# Design review of an antibody Fv against bacterial acylphosphatase

Target, bacterial acylphosphatase: MKHINIRITGKVQGVSFRATTKAIADQMSVRGIVRNEKDGTLYLEAEGDEASLEVFEEWCHEGPDRAKIETVEVTPGEMKNYRNFEIIKR

Starting Fv, numbered sequentially along each chain: VH: QVQLQQSGAELARPGASVKLSCKASGYNITNYYTNWVKQRTGQGLEWIGEIVILIDLIYYNEKFKGKATLTADKSSSTAYMQLSSLTSEDSAVYFCTRENVFESSPSQSFDYWGQGTLVTVSA VL: QAVVTQESALTTSPGETVTLTCRSSTGAVTTSDYANWVQEKPDHLFTGLIGGTSYRYPGVPARFSGSLIGDKAALTITGAQTEDEAIYFCALAYIDEVVFGGGTKLTVL

Computed backbone of the complex, before any changes:
């Protein structure tokens, strides 16, 4: 079980990214959070086994159809032991 | 059941600091924003800022940056707001109120409020 | 910073329907603005009524309802009662801030 922090830049808000991310995470047993940032970026935390996190990260580079992804920055972080993958309101 | 219990009234001199507390019971403070709101006599509400422990977030109203400092302690289920460099403009009643973090949770935003803490800044 | 505008005062009578509105300076209010309605009674007794535009909190009388009407959030009191005389605040939640309206003083005569 590992924890990664992900920041995604580009046209990533208002394109169903958060909702789609939750669906993908739930299918993959990835736990964590996703939220919009005021600077227009998307911030995620993801926890899971290494294999699941690799696939999750690959999806973050693709995103939903309406997204236009410029960068995906991944950094390691400390486990918070999220029980679910949740969309942060607002 | 859900209750936010605030600390007692503060009387302070200009230039001092005060630290207000807001103890949450009946819910897990870690999974909620705790919002702080200012009300001067006969005036509306000013949002000061919010803190949530779960995702290590603190947001401030720009007008209160440098004035207010928000902290929280999971073990005591208590949120705190420190007001620094007090002036007469800081004399008001201060409230804490909760806000749900997760979109999947039932709406629980500003449903419960603390009783308010009066801060009086005088010579 | 956004400005949230409410009627400063409204007067109604027992049994009448009254609608309070909440306007944003940044554009039309949508469900993504998470409009909230809060009641203030003397002395500084704040109670949440409505969250997420239309969700009525447990224990709030059914005569209170929230909606979007045109470009505004709205609080409707269907069959106002004398105990509904209070100040009503709306709040809109943006990504990194919450903005309260100026409050509407409702008088019930």
């Amino acid at each position: 079980m590992k924890h990664i922090n992900i920041r995604i830049t580009g046209k990533v808000q208002g394109v169903s990214f958060r909702a789609t991310t939750k669906a993908i995470a739930d299918q993959m047993s990835v736990r964590g959070i996703v939220r919009n940032e005021k600077d227009g970026t998307l911030y995620l935390e993801a926890e899971g086994d290494e294999a699941s996190l690799e696939v999750f990260e690959e999806w973050c580079h693709e995103g939903p159809d309406r997204a236009k992804i410029e960068t995906v920055e991944v950094t390691p972080g400390e486990m918070k032991n999220y029980r679910n993958f949740e969309i942060i309101k607002r | 059941q859900v209750q936010l219990q605030q600390s007692g009234a503060e009387l302070a001199r200009p230039g001092a600091s005060v630290k207000l507390s807001c103890k949450a019971s009946g819910y897990n403070i870690t999974n909620y924003y705790t919002n702080w709101v200012k009300q001067r006599t006969g005036q509306g509400l000013e949002w000061i800022g919010e803190i949530v422990i779960l995702i290590d977030l603190i947001y401030y109203n720009e007008k209160f940056k440098g004035k207010a400092t928000l902290t929280a302690d999971k073990s005591s289920s208590t949120a705190y707001m420190q007001l620094s460099s007090l002036t007469s403009e800081d004399s008001a009643v201060y409230f804490c109120t909760r806000e749900n973090v997760f979109e999947s949770s039932p709406s629980q935003s500003f449903d419960y409020w603390g009783q308010g803490t009066l801060v009086t800044v005088s010579a | 910073q956004a400005v949230v505008t409410q009627e400063s005062a409204l007067t109604t009578s027992p049994g009448e329907t009254v609608t309070l509105t909440c306007r944003s300076s940044t554009g039309a209010v949508t469900t993504s603005d998470y409009a909230n309605w809060v009641q203030e009674k003397p002395d500084h007794l704040f109670t949440g009524l409505i969250g997420g535009t239309s969700y009525r909190y447990p224990g709030v009388p059914a005569r209170f309802s929230g909606s979007l009407i045109g470009d505004k959030a709205a609080l409707t009191i269907t069959g106002a009662q004398t105990e509904d005389e209070a100040i009503y605040f709306c709040a809109l939640a943006y990504i990194d801030e919450v903005v309260f309206g100026g409050g509407t003083k409702l008088t019930v005569l």

Every structure and every effect on binding described here was computed, and none was measured.

## The binding loops and the target's C-terminal end

The first candidate combined heavy Glu99 to Leu, heavy Ser104 to Asp, light Tyr34 to His and light Asp96 to Asn. In the prediction, it appeared to impair binding severely. Heavy Glu99 and light Asp96 had formed salt bridges with target Arg90 and Lys38, respectively. Heavy Ser104 had hydrogen-bonded to target Glu86, and light Tyr34 had rested against target Lys89 and Arg90. No reliable pose emerged, though removing two charge pairs was a plausible cause.

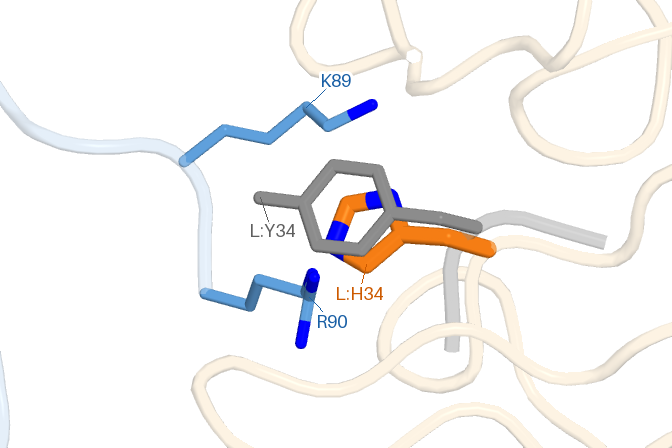
Light Tyr34 to His is overlaid on the earlier pose beside target Lys89 and Arg90, with the old side chain gray, the new one orange and target residues blue. The close-ups each come from a single predicted structure, whose polar contacts are dashed; a bond that most other predictions lack is treated as absent in the text.

With heavy Tyr33 to Glu, heavy Val101 to Ile and light Ile95 to Glu, the running best, still the starting design, was predicted to remain by far the better binder. Heavy Tyr33 had only grazed the target, but heavy Val101 had lain against target Ile88, and light Ile95 along target Asn36, Glu37 and Lys38. The candidate could not be placed with confidence, leaving the cause unresolved.

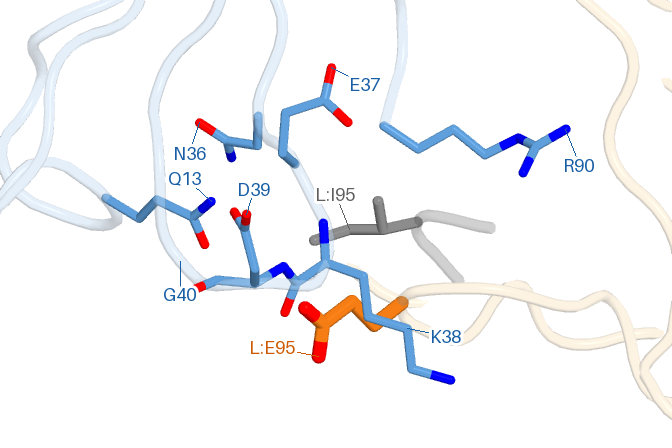
Light Ile95 to Glu is overlaid on the earlier pose near target Asn36, Glu37, Lys38 and Arg90.

Versus the running best, a candidate carrying heavy Tyr33 to Ser, heavy Leu54 to Glu, light Tyr34 to Phe and light Ala93 to Ser was predicted to bind far worse. Heavy Leu54 had contacted target Tyr82, while both light residues had sat against target Arg90. A carboxylate may have suited that aromatic ring poorly, but there was no dependable structure to check.

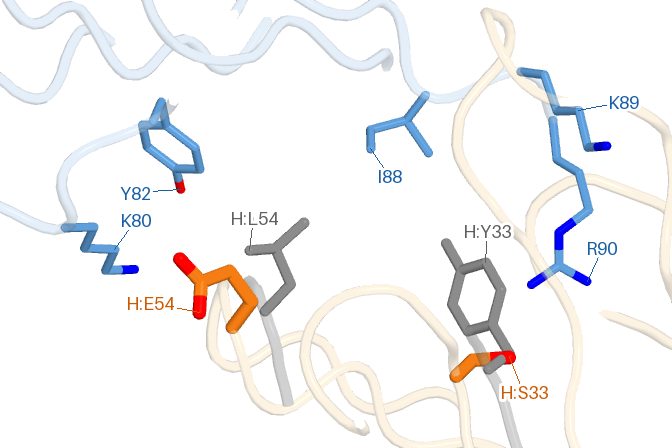
Heavy Leu54 to Glu and Tyr33 to Ser are shown with target Lys80, Tyr82, Ile88 and Arg90.

Following heavy Leu54 to Gln, Ile55 to Glu, Leu57 to Gln and Ser109 to Trp, the Fv was expected to bind much less tightly. Heavy Leu54 and Ile55 had covered target Tyr82 and Ile33, and heavy Ser109 had hydrogen-bonded to target Lys89. The new pose was uncertain. Making a hydrophobic patch polar or crowding the lysine could each have hurt.

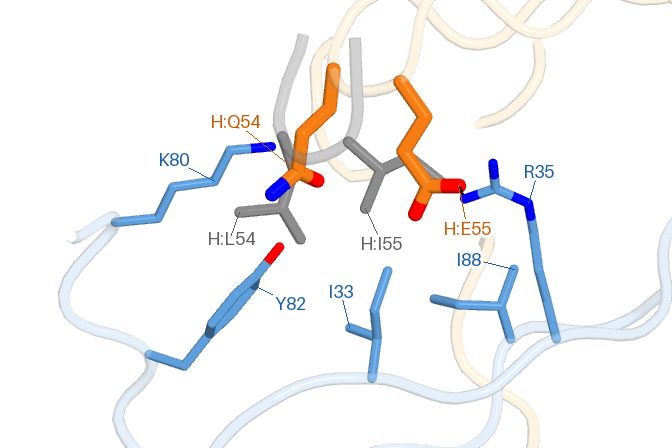
Heavy Ile55 to Glu and Leu54 to Gln are shown with target Ile33, Arg35, Lys80 and Tyr82.

Heavy Tyr59 to Arg, Val101 to Asn and Ser104 to Gly, together with light Tyr94 to Arg, appeared to weaken predicted binding greatly. Again no trustworthy pose resulted. The replacements removed a nonpolar partner of target Ile88 and the hydroxyl facing target Glu86. They also put arginines near target Arg35 and Arg90, where repulsion was possible.

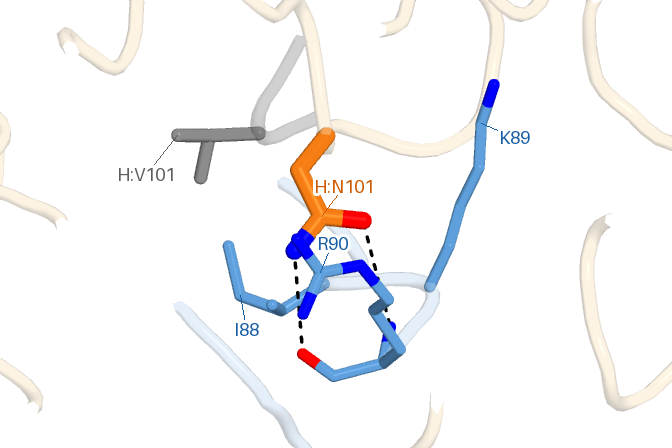
Heavy Val101 to Asn is shown with target Ile88, Lys89 and Arg90.

## CDR-L3, CDR-H3 and the target segment from Arg35 to Lys38

With heavy Glu103 to Ile, light Ala93 to Glu and light Ile95 to Tyr, the running best was predicted to be outperformed, and all three were carried forward. Where light Ala93 had simply touched target Arg90, glutamate formed salt bridges with both Lys89 and Arg90. Light Tyr95 kept the isoleucine's contacts and added hydrogen bonds to target Arg35 and the backbone of Asn36 and Lys38. Heavy Ile103 preserved the main-chain bond to target Ile87. The new polar contacts offered the likeliest explanation, although no replacement was tested alone.

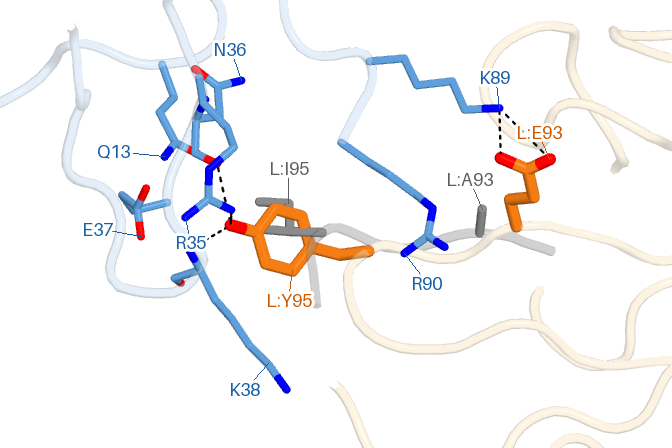
Light Ile95 to Tyr and Ala93 to Glu are shown with target Arg35 through Lys38, Lys89 and Arg90.

Versus this running best, heavy Val101 to Leu and Ser107 to Asp with light Val29 to Ile and Tyr55 to Asn gave better computed binding, and were kept. Heavy Leu101, like the valine, leaned on target Ile88 and paired with the backbone of Lys89. Heavy Asp107 came just within reach of that lysine, and neither light replacement made steady contact. Elsewhere, light Tyr95 gained packing against target Arg35 and Arg90. These modest shifts did not single out a cause.

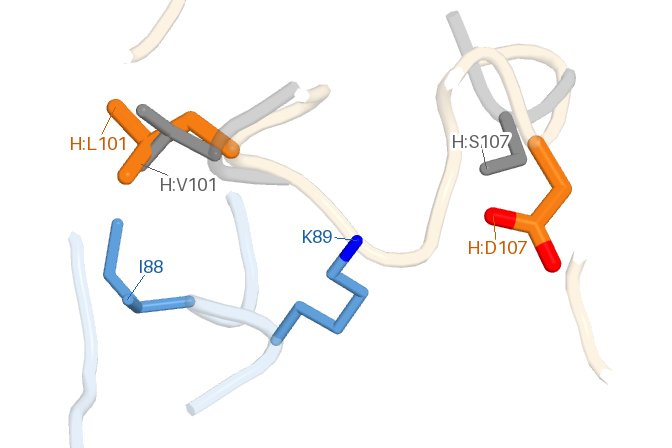
Heavy Val101 to Leu and Ser107 to Asp are shown with target Ile88 and Lys89.

## CDR-H2 and the target strand at Glu86

Following heavy Glu50 to Asp, Ile55 to Tyr and Leu57 to Trp, plus light Tyr95 to Trp, the Fv was predicted to bind less tightly. Heavy Asp50 retained the salt bridge to target Arg90, and both new heavy aromatics reached target Ile33, but heavy Leu54 lost target Lys80 and Tyr82. Light Trp95 lay against target Gln13 and Asn36 with none of the tyrosine's hydrogen bonds. The added bulk apparently did not repay those losses.

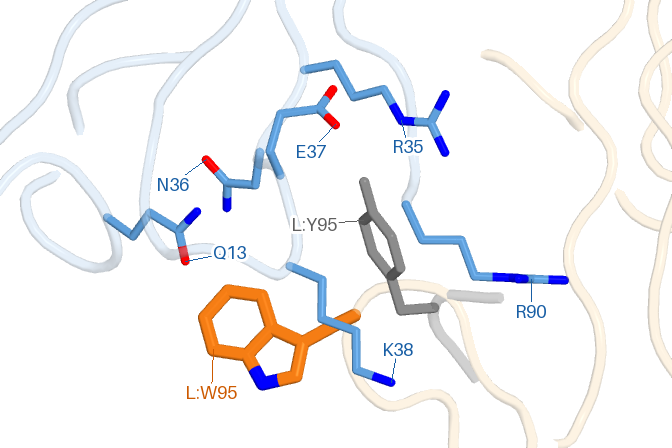
Light Tyr95 to Trp is shown with target Gln13, Arg35 through Lys38, and Arg90.

Heavy Tyr33 to His with heavy Ser104 to Asp appeared to impair modelled binding sharply. Heavy position 33 stayed marginal, whereas the serine's hydrogen bond to target Glu86 gave way to two neighbouring negative charges. Hydrogen bonds to target Arg35, Lys80 and Lys89 also disappeared elsewhere. Repulsion was a reasonable inference, though the histidine could have contributed.

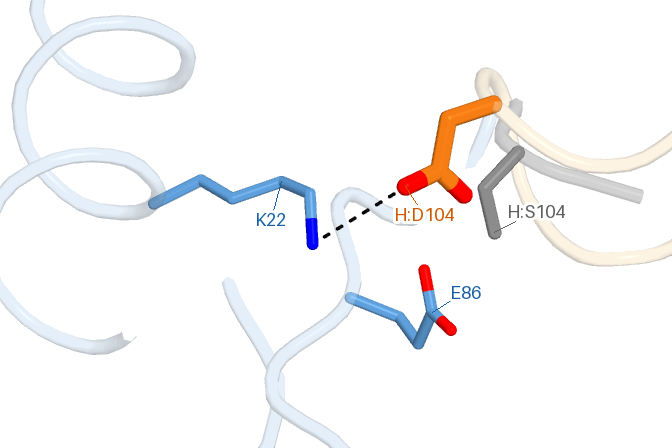
Heavy Ser104 to Asp is shown with target Lys22 and Glu86.

Against heavy Ile55 to Phe and Ser104 to Lys with light Tyr94 to Gln and Tyr95 to Trp, the running best was predicted to remain much the better binder. Heavy Phe55 gained packing with target Ile33, Tyr82 and Ile88, but heavy Leu54 again lost its contacts. Heavy Lys104 did not engage target Glu86 despite its opposite charge. Light Gln94 lost the backbone bond to target Arg90, and light Trp95 lacked the hydrogen bonds to target Arg35, Asn36 and Lys38.

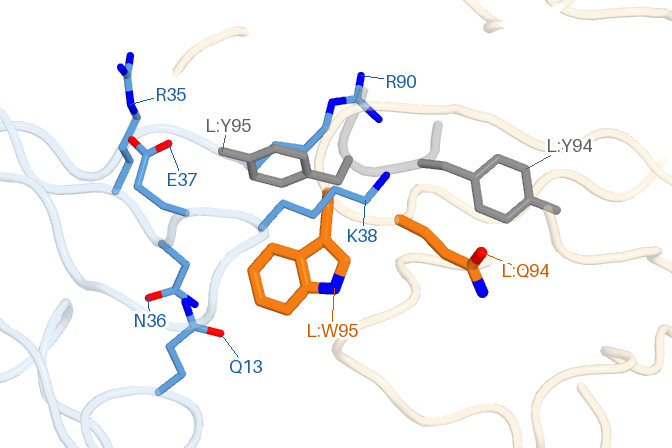
Light Tyr95 to Trp and Tyr94 to Gln are shown with target Gln13, Arg35 through Lys38, and Arg90.

## Around target Lys89 and Arg90

Versus the running best, heavy Asn31 to Ser, Glu99 to Asp and Asn100 to Ala with light Glu97 to Tyr bound better in the prediction, and all four were adopted. Heavy Glu99 had paired only with target Arg90, while the shorter aspartate engaged Lys89 too. Heavy Ala100 gave up a side-chain hydrogen bond to that lysine but kept the backbone one. The other two positions made little or no contact, so the extra salt bridge may have mattered most.

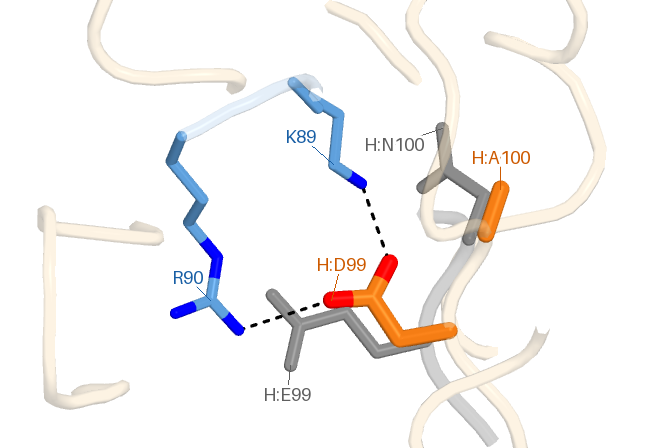
Heavy Glu99 to Asp and Asn100 to Ala are shown with target Lys89 and Arg90.

Following heavy Ile55 to Asn, Ser104 to Tyr and Ser109 to Trp, binding was expected to be far weaker. The isoleucine had made only glancing contacts, but the serines had hydrogen-bonded to target Glu86 and Lys89. Large rings may not have fitted these small polar sites, although no reliable pose was available to confirm it.

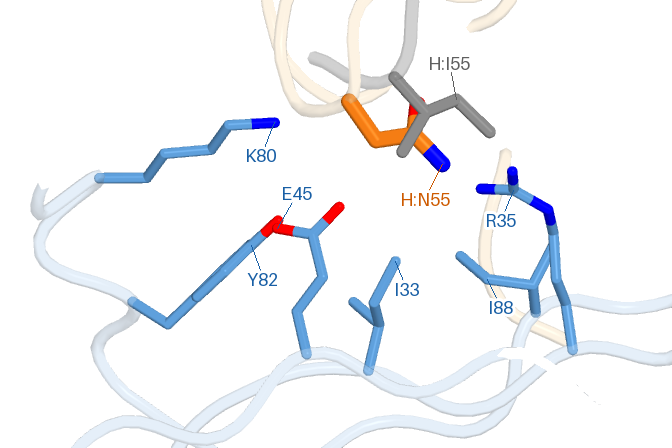
Heavy Ile55 to Asn is shown with target Ile33, Arg35, Glu45 and Ile88.

Heavy Tyr33 to Phe and Ile103 to Glu, with light Glu93 to Gln and Tyr95 to Ile, appeared to reduce predicted binding greatly. Both heavy positions kept their contacts. Neutral light Gln93, however, lost the salt bridges to target Lys89 and Arg90, and light Ile95 retained only packing against target Glu37 and Lys38. That contrast pointed toward the light pair.

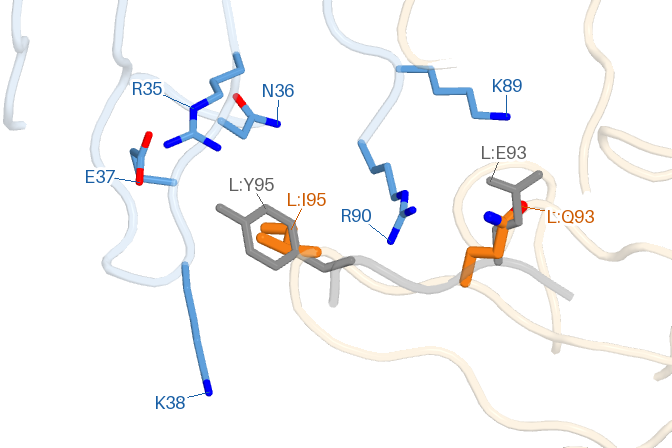
Light Tyr95 to Ile and Glu93 to Gln are shown with target Arg35 through Lys38, Lys89 and Arg90.

With heavy Ala100 to Thr and Ile103 to Val, the running best was predicted to be roughly matched, and it stayed in place. The backbone hydrogen bonds to target Lys89 and Ile87 survived, and the threonine added packing against the lysine. Reliance on main-chain bonding probably made these modest side-chain changes tolerable.

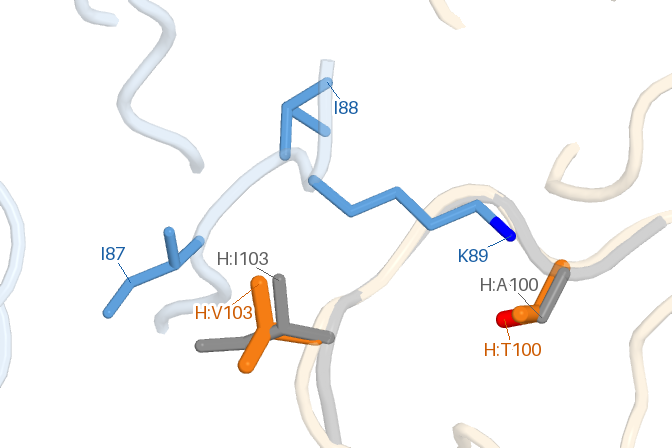
Heavy Ile103 to Val and Ala100 to Thr are shown with target Ile87, Ile88 and Lys89.

Versus the running best, heavy Glu50 to Pro, heavy Ala100 to Tyr and light Tyr34 to Phe gave far worse computed binding. Proline abolished a salt bridge to target Arg90, and heavy Tyr100 lost the backbone bond to target Lys89, while light Phe34 still rested on that lysine. Heavy Tyr59 and light Tyr95 both left target Arg35 and gained other contacts, suggesting a wider rearrangement.

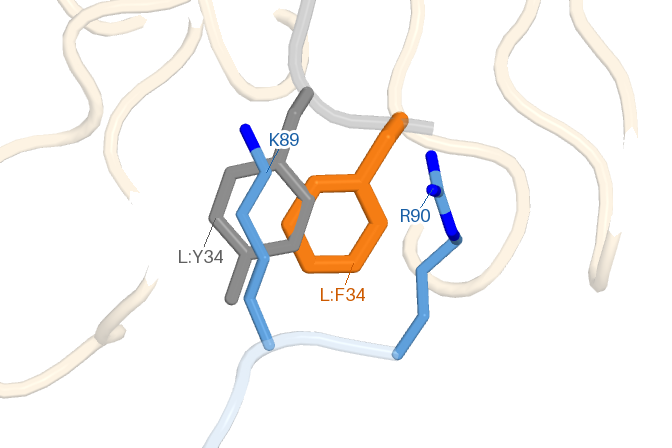
Light Tyr34 to Phe is shown with target Lys89 and Arg90.

Following light Glu93 to Gln, Tyr94 to Met and Tyr95 to Arg, the Fv was predicted to bind less tightly. Light Gln93 offered a hydrogen bond to target Lys89 in place of the salt bridges, and light Met94 only brushed target Arg90. Light Arg95 kept nothing but contact with target Lys38, perhaps because a flexible cation could not substitute for a ring and hydroxyl among basic neighbours.

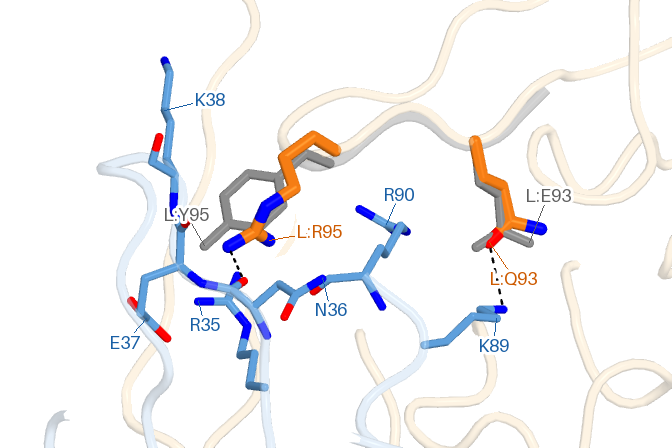
Light Tyr95 to Arg and Glu93 to Gln are shown with target Arg35 through Lys38, Lys89 and Arg90.

Heavy Ser109 to Asp with light Tyr57 to Ile appeared to improve predicted binding, and both were carried forward. The serine's hydrogen bond to target Lys89 became a salt bridge, and heavy Ile55 settled against target Arg35. Light position 57 had no steady contact before or after, so charge pairing was the more likely source of the gain.

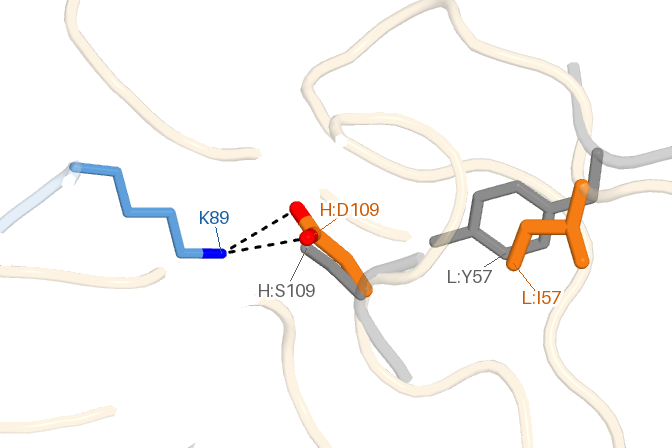
Heavy Ser109 to Asp and light Tyr57 to Ile are shown with target Lys89.

## The contacts at target Arg35 and Lys38

Against heavy Leu57 to Asp and Ile103 to Phe with light Tyr95 to Glu and Asp96 to Glu, the running best was expected to remain the far better binder. Heavy Asp57 gained a salt bridge to target Arg35, and heavy Phe103 kept the existing contacts. Light Glu95, though, retained only its backbone bond to target Arg90, and light Glu96 touched target Lys38 without the former salt bridge. The light-chain losses seemingly outweighed the new charge pair.

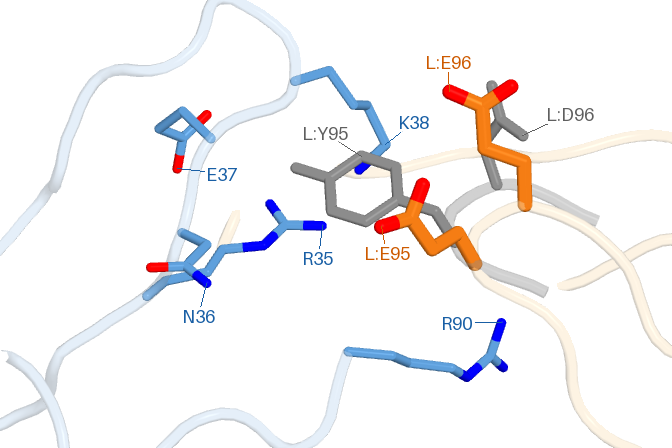
Light Tyr95 to Glu and Asp96 to Glu are shown with target Arg35 through Lys38 and Arg90.

## The interface as a whole

The best design overall was the candidate that added heavy Asp109 and light Ile57. It also carried heavy Ser31, Asp99, Ala100, Leu101, Ile103 and Asp107, and light Ile29, Asn55, Glu93, Tyr95 and Tyr97. It was predicted to bind far better than the starting Fv, with a confidently modelled interface.

Final Fv: VH: QVQLQQSGAELARPGASVKLSCKASGYNITSYYTNWVKQRTGQGLEWIGEIVILIDLIYYNEKFKGKATLTADKSSSTAYMQLSSLTSEDSAVYFCTRDALFISSPDQDFDYWGQGTLVTVSA VL: QAVVTQESALTTSPGETVTLTCRSSTGAITTSDYANWVQEKPDHLFTGLIGGTSNRIPGVPARFSGSLIGDKAALTITGAQTEDEAIYFCALEYYDYVVFGGGTKLTVL

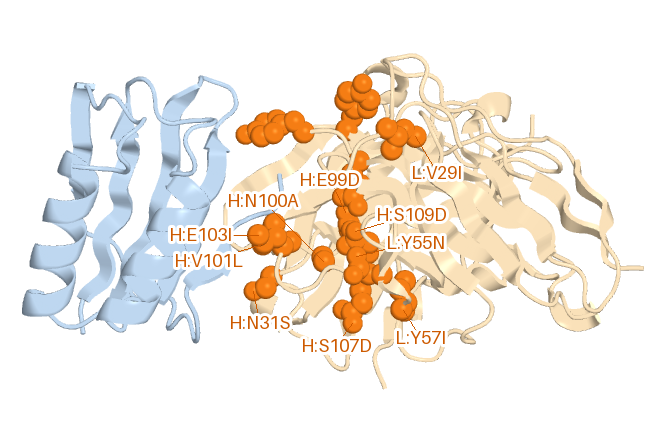
The final complex shows the target in pale blue and the Fv in pale orange, with side chains that differ from the start as orange spheres.

The predictions favored surrounding target Lys89 and Arg90 with carboxylates. Heavy Asp99 and light Glu93 engaged both, while heavy Glu50 paired with the arginine and heavy Asp109 with the lysine. They also favored CDR-H3 backbone pairing with target Ile87 and Lys89, with a small residue at heavy 100 and nonpolar side chains at heavy 101 to 103. At light 95 the preferred residue was tyrosine, which combined packing and hydrogen bonding along target Arg35 to Lys38, with light Asp96 pairing with that lysine. Heavy Leu54 against target Tyr82 and heavy Ser104 beside target Glu86 were retained throughout.

The predictions disfavored candidates that removed those acids, replaced light Tyr95 or heavy Ser104, made heavy 54 or 55 polar, or put large rings at heavy 100 or 109. Extra aromatic packing from CDR-H2 did not rescue candidates that lost hydrogen bonds elsewhere. Because every candidate combined several replacements, each of these preferences remained an inference about its position.